Mutations in a minibinder against a phage protein

The target is a phage protein with this sequence: MSKFNYKVPGDCIQQDIINNVIPETLWQNVYLYLKKLGYNVYAPGQKRNKCTESYVVIKENGVHALVGNISGYKLFDIIVYSPMDQYSTIEFYVENIKEALKKIEDLRPTGNETPSVIDYDVQAYTTSIEYQQFKSLRR

The starting binder is: MTADEAFAELDRFFDEMARGDDPRDPGLEAILEERLAAARRYKNALRREPRSEEPEEDRRAQMAFALFMEREFLKFLEAYRRRQ

Predicted starting complex, target first:
């Protein structure tokens, strides 16, 4: 039995909170989903101090029209931060996030990723993974 | 209180909520009221602080987050009160 899980199915107020939240946007859906899985998740600019644990920033980059201007993509960056002393685990951490995000049907990887680089402001290795959602540009 | 300080408080309350609440705790209503207040402090701090060095879309994302948390924590407090 896990000592970190005191809930029983259907009985906890915490489960009621999580189960009754209705995301209005894809950003909120990704946020809640990763939080439910136990990830540290932030909006851009919310986490500004030294990185002592791995975390994810979800950044929405707007809508980019497809060739032909009939539909467009809403783009997201899933930006992973890992402490510099945990470099050996960053690939595993990123792979787990990618696998988890496959469950979100409307979120598709574009294939664009940055290599791991150092963000000296927070003393972390950082990698960005680009995702897309189709968004109709029709009125 | 700065937006960063208010966010840190709000984030801590979210993590405490994720670990679970005891529905029999006689102090639970006060805890839920404190969570809502924390979301409101963050919202208000964001409104007060000009952040000309940040991209405008980042500021909008932070405000959208604050409004989302306020909405959800208010819903939970109201649901708790209805059960009394």
């Amino acid at each position: 039995m896990s000592k970190f899980n005191y809930k029983v199915p259907g009985d906890c107020i915490q489960q009621d909170i999580i189960n009754n939240v209705i995301p209005e946007t894809l950003w909120q859906n990704v946020y809640l989903y990763l939080k439910k899985l136990g990830y540290n998740v932030y909006a851009p600019g919310q986490k500004r101090n030294k990185c002592t644990e791995s975390y994810v920033v979800i950044k929405e980059n707007g809508v980019h029209a497809l060739v032909g201007n009939i539909s467009g993509y809403k783009l997201f960056d899933i930006i992973v931060y890992s402490p510099m002393d945990q470099y050996s685990t960053i690939e595993f951490y990123v792979e787990n996030i990618k696998e988890a995000l496959k469950k979100i049907e409307d979120l598709r990887p574009t294939g664009n990723e940055t290599p791991s680089v150092i963000d000296y402001d927070v003393q972390a290795y950082t990698t960005s993974i680009e995702y897309q959602q189709f968004k109709s540009l029709r009125r | 209180m700065t937006a960063d300080e208010a966010f840190a408080e709000l984030d801590r309350f979210f993590d405490e909520m994720a670990r679970g609440d005891d529905p029999r705790d006689p102090g639970l209503e006060a805890i839920l009221e404190e969570r809502l207040a924390a979301a409101r402090r963050y919202k208000n701090a964001l409104r007060r602080e000009p952040r000309s060095e940040e991209p405008e879309e980042d500021r909008r994302a932070q405000m959208a987050f604050a409004l989302f948390m306020e909405r959800e924590f208010l819903k939970f407090l109201e649901a708790y009160r209805r059960r009394q």

All structures and outcomes here are predicted by computation, and none has been measured.

The first variant carries Asp21Met, at a binder loop residue that only grazes the target's Gln14 and Ile17. It is predicted to be a far weaker binder than its parent, the starting design. No reliable bound structure emerges, and the aspartate's slight contacts don't explain so large a loss.

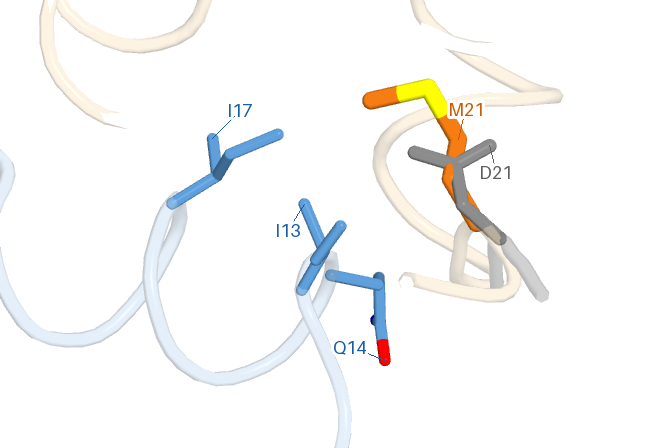
Asp21Met overlaid on the parent's pose, with the old side chain gray, the new one orange and target Ile13, Gln14 and Ile17 blue. Dashes in these pictures mark polar contacts in a single prediction; some don't hold up in repeat predictions, and the text doesn't count them.

Next come Asp4Ile, Phe65Val and Tyr80Gln. In the parent, Asp4 forms a salt bridge with target Arg48, Phe65 rests against target Trp27 and Tyr31, and Tyr80 brushes target Ile13. Predicted binding drops steeply. The pose is uncertain; losing either the charge pair or the aromatic packing could be responsible.

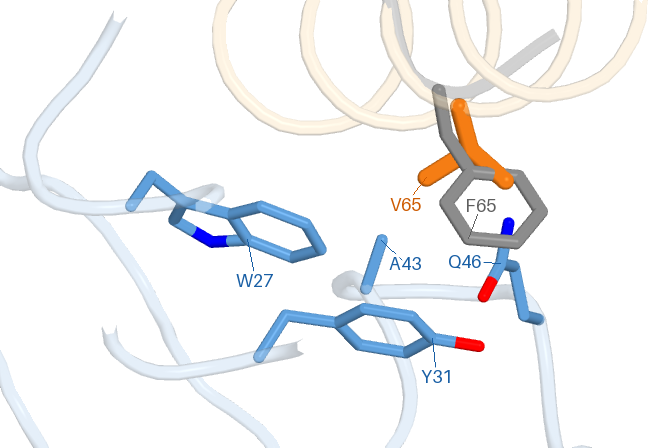
Phe65Val overlaid on the parent's pose, near target Trp27 and Tyr31.

Asp11Ile replaces a residue in the binder's first helix that pairs with target Lys35. Carrying it, the binder is expected to attach much less firmly. It cannot be placed reliably on the target, plausibly because isoleucine offers nothing to the lysine's positive charge.

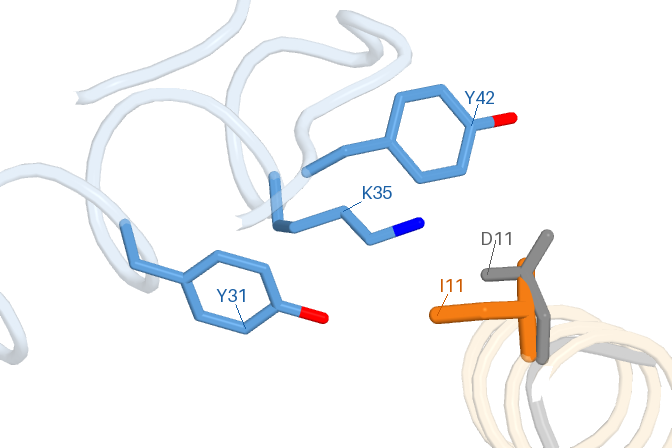
Asp11Ile overlaid on the parent's pose, beside target Tyr31, Lys35 and Tyr42.

Another variant combines Asp4Gly, Ala61Thr and Phe68Asp. Asp4 pairs with target Arg48, Ala61 skims target Ala43 and Pro44, and Phe68 lies against target Val21, Gln28 and Leu32. The combination is computed to be strongly destabilizing for binding. There is no dependable pose. A carboxylate beside valine and leucine is probably costly, though the other mutations may contribute.

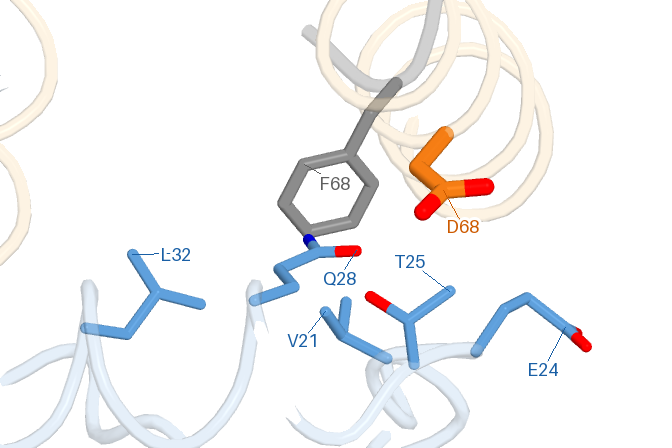
Phe68Asp with target Val21, Glu24, Gln28 and Leu32.

Phe7Val, Phe14Glu and Lys75Gln go in together. Phe7 sits against target Tyr42 and Gln46, Phe14 against target Tyr31 and Lys35, and Lys75 has no consistent partner. The set is likely a major setback. The binding mode is unresolved, and I suspect the loss of both rings from the first helix, but no mutation is isolated.

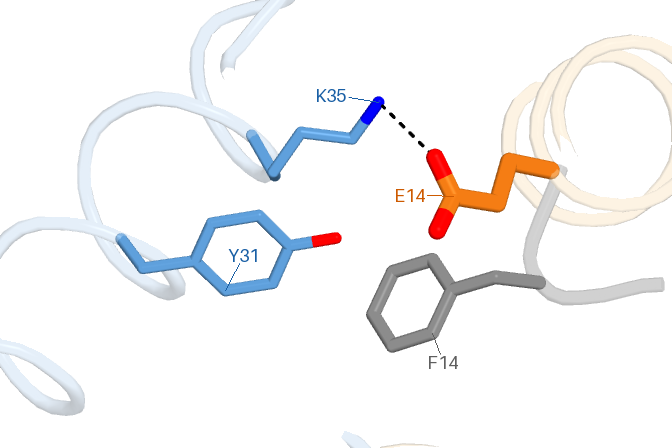
Phe14Glu beside target Tyr31 and Lys35.

Leu28Lys, Asp58Glu and Arg71His follow. Leu28 makes no lasting contact with the target, Asp58 leans on target Pro44, and Arg71 forms a salt bridge with target Glu24. After these mutations, the binder is predicted to hold on far more loosely. No trustworthy pose results. Histidine, shorter than arginine and mostly neutral, would be a poor partner for the glutamate, which may be part of the reason.

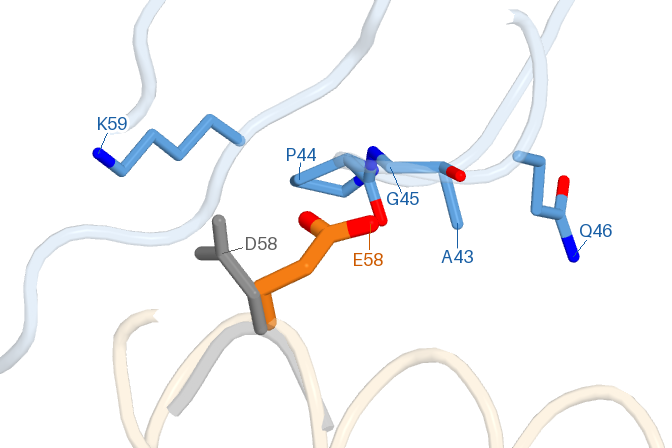
Asp58Glu overlaid on the parent's pose, near target Pro44, Gly45 and Lys59.

Ala61Arg, Phe65Ile and Phe68Trp all lie in the binder's third helix. On the target, Ala61 grazes Ala43 and Pro44, Phe65 meets Trp27 and Tyr31, and Phe68 meets Val21, Gln28 and Leu32. This variant is modelled as much the weaker binder. Arg61 gains a salt bridge and backbone hydrogen bond with target Glu60, and Trp68 covers more surface and hydrogen-bonds to the backbone of target Ile22. Ile65, however, keeps only Trp27. Poorer packing there, or the added bulk nearby, may outweigh the new contacts.

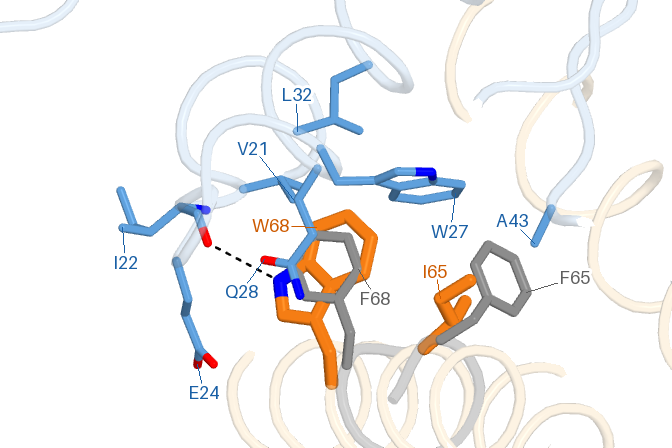
Phe68Trp and Phe65Ile with target Val21, Ile22, Trp27, Gln28 and Leu32.

Asp4Trp, still made on the starting design, changes only the partner of target Arg48. Computed binding falls sharply. The pose is again uncertain. Since the variants with isoleucine or glycine here also fare badly, the lost negative charge is a reasonable explanation.

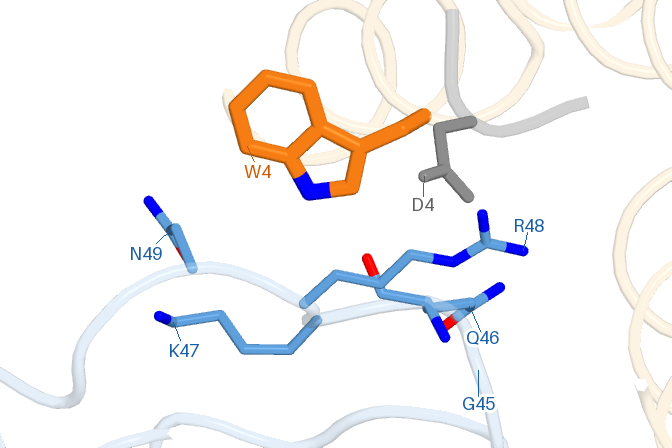
Asp4Trp near target Gln46, Lys47 and Arg48.

Glu72Tyr alters a residue in the binder's third helix that lies against target Val21. With it, the binder is expected to attach much more firmly, and this variant becomes the parent. Tyr72 touches both Val21 and target Leu32, and an aromatic ring probably suits these nonpolar side chains better than a carboxylate does. Nearby, binder Arg71 gains a hydrogen bond to target Gln28, Ala79 meets target Ile17, and Lys75 reaches Val21 as Phe68 leaves it.

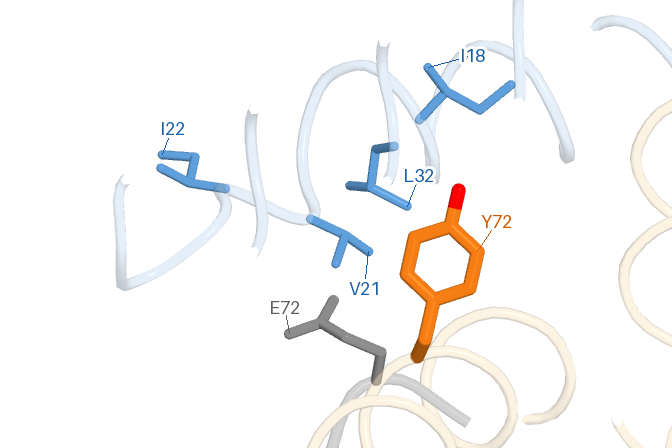
Glu72Tyr among target Ile18, Val21, Ile22 and Leu32.

Phe76Gln, a turn further along, replaces a ring resting on target Gln14 and Ile17. It is likely a wash, so the parent stays. Gln76 touches target Ile17 and Asn19, while the Arg71 hydrogen bond and the Ala79 contact disappear. Neither those contacts nor the ring seems essential.

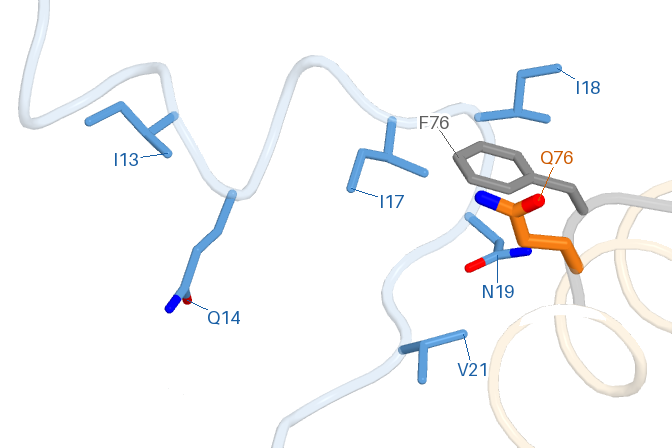
Phe76Gln with target Gln14, Ile17 and Asn19.

Arg83Lys changes a residue near the binder's C terminus that forms a salt bridge with target Asp16. Afterward, the binder is predicted to hold on about as tightly as the parent, and the mutation is set aside. Lys83 lies against target Ile13 instead, suggesting that this salt bridge adds little.

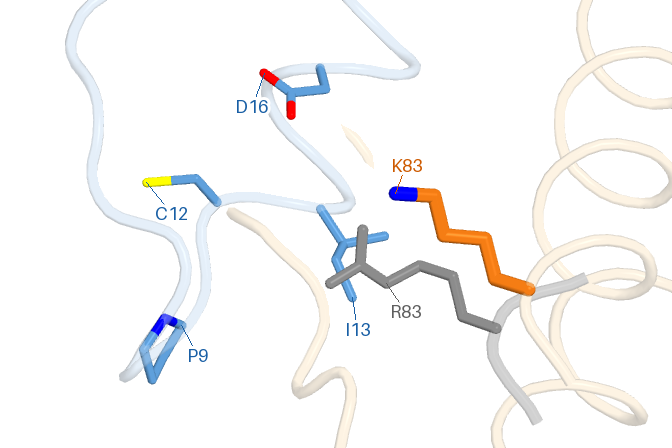
Arg83Lys near target Ile13 and Asp16.

Ala79Ile enlarges a binder side chain that touches target Ile17. The variant is computed to bind neither more strongly nor more weakly, and is not kept. Ile79 retains Ile17 and adds target Asn20, so there appears to be room here but little reward for filling it.

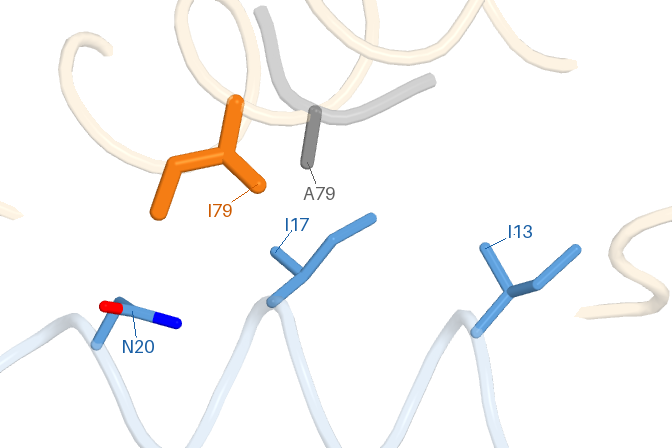
Ala79Ile with target Ile13, Ile17 and Asn20.

Phe14Val, Phe76Gln and Arg83Ser are then combined. In the parent, Phe14 contacts target Tyr31, Leu32 and Lys35, Phe76 contacts target Gln14 and Ile17, and Arg83 pairs with target Asp16. Predicted binding goes up, and this variant becomes the parent. Val14 keeps Tyr31 and Lys35, Gln76 hydrogen-bonds to the backbone of target Ile18 and touches target Val21, and Ser83 just grazes target Gln14. The binder shifts, bringing Ala18 onto target Lys35 and Lys36 and Pro23 onto target Gln14, while Arg71 loses its hydrogen bond to target Gln28. Smaller side chains may allow a better seating. Phe76Gln was neutral alone, and no single mutation can take the credit.

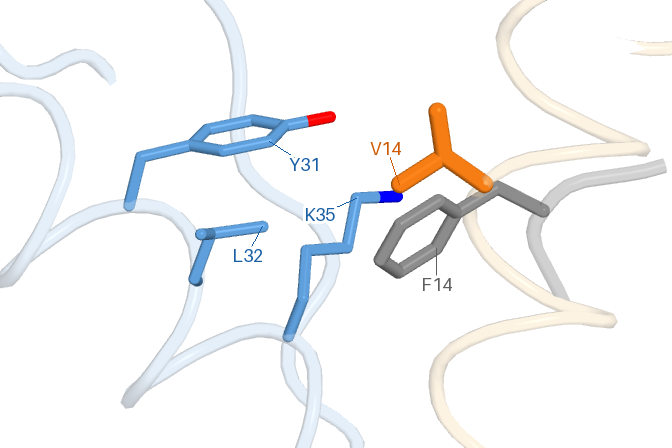
Phe14Val beside target Tyr31, Leu32 and Lys35.

Pro23His changes the binder loop residue now resting on target Gln14 and Gln15. In the model, the binder attaches about as firmly as before, so proline stays. His23 hydrogen-bonds to Gln15, and binder Leu28 and Gln76 settle against target Gln14 and Ile18, respectively. The new contacts may simply offset the lost proline packing.

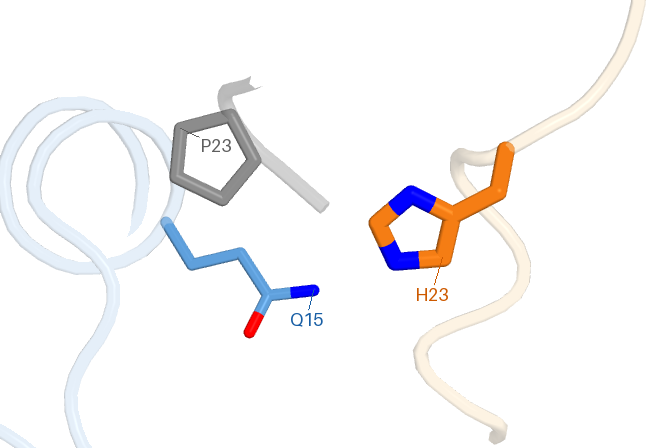
Pro23His beside target Gln15, with the parent overlaid on the new pose.

Ser83Tyr puts a ring where the binder's serine only brushes target Gln14. The predicted effect on binding is neutral, and the parent is unchanged. Tyr83 lies against target Gln14 and Ile17 and makes a backbone hydrogen bond to Gln14, which loses its contact with binder Pro23. This looks like an even exchange at a tolerant position.

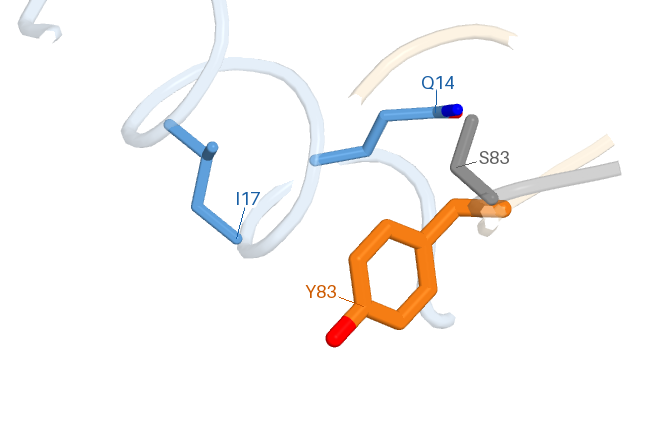
Ser83Tyr with target Gln14 and Ile17.

Phe7Ser, Ala18Gly and Ala79Ile come together. Phe7 contacts target Tyr42 and Gln46, Ala18 contacts target Lys35 and Lys36, and Ala79 now only skims target Ile17. The set likely makes little difference and is not carried forward. Ser7 hydrogen-bonds to Gln46, Gly18 hardly reaches Lys36, and Ile79 rests on Ile17. Binder Asp11 and Gln62 gain contacts with target Tyr42 and Gln46, respectively, while the binder's Pro23, Tyr42 and Phe68 each give up an interaction. Gains and losses may cancel.

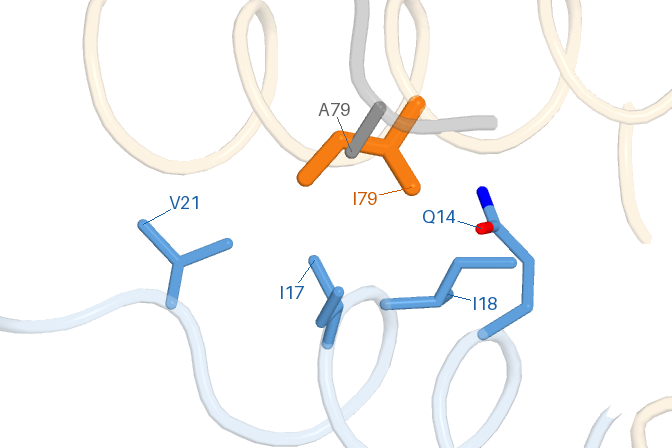
Ala79Ile among target Gln14, Ile17, Ile18 and Val21.

The best design overall carries Phe14Val, Glu72Tyr, Phe76Gln and Arg83Ser, and is predicted to bind far better than the start, with a confidently modelled interface. Its sequence is: MTADEAFAELDRFVDEMARGDDPRDPGLEAILEERLAAARRYKNALRREPRSEEPEEDRRAQMAFALFMERYFLKQLEAYRRSQ

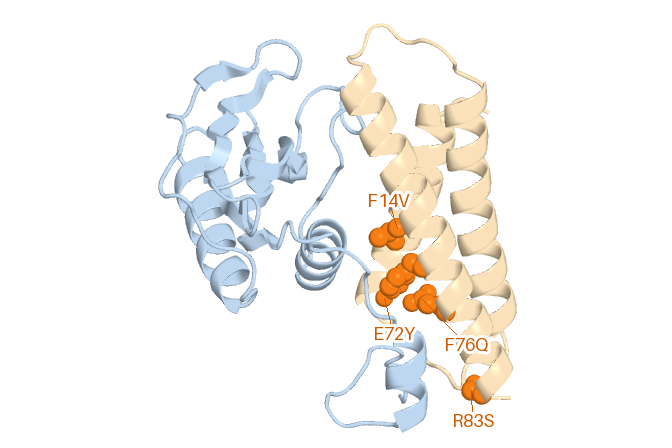
The final complex, with the target pale blue, the binder pale orange and the side chains that differ from the start as orange spheres.

The predictions favor an aromatic face on the binder's third helix, with Phe65, Phe68 and Tyr72 covering the target's Val21, Trp27, Tyr31 and Leu32. Tyrosine in place of glutamate at 72 is the clearest gain, while the evidence for the phenylalanines comes only from combined mutations. They also favor complementary charges around that face, especially Asp4 against target Arg48 and Asp11 against target Lys35, and less certainly Arg71 against target Glu24.

Valine at binder position 14, glutamine at 76 and serine at 83 are favored as a set, and positions 23, 79 and 83 tolerate the single mutations tried without benefiting. The predictions argue against hydrophobic replacements for Asp4, Asp11 or the loop residue Asp21 and, more tentatively, against acidic side chains at 14 or 68 and smaller branched ones at 65.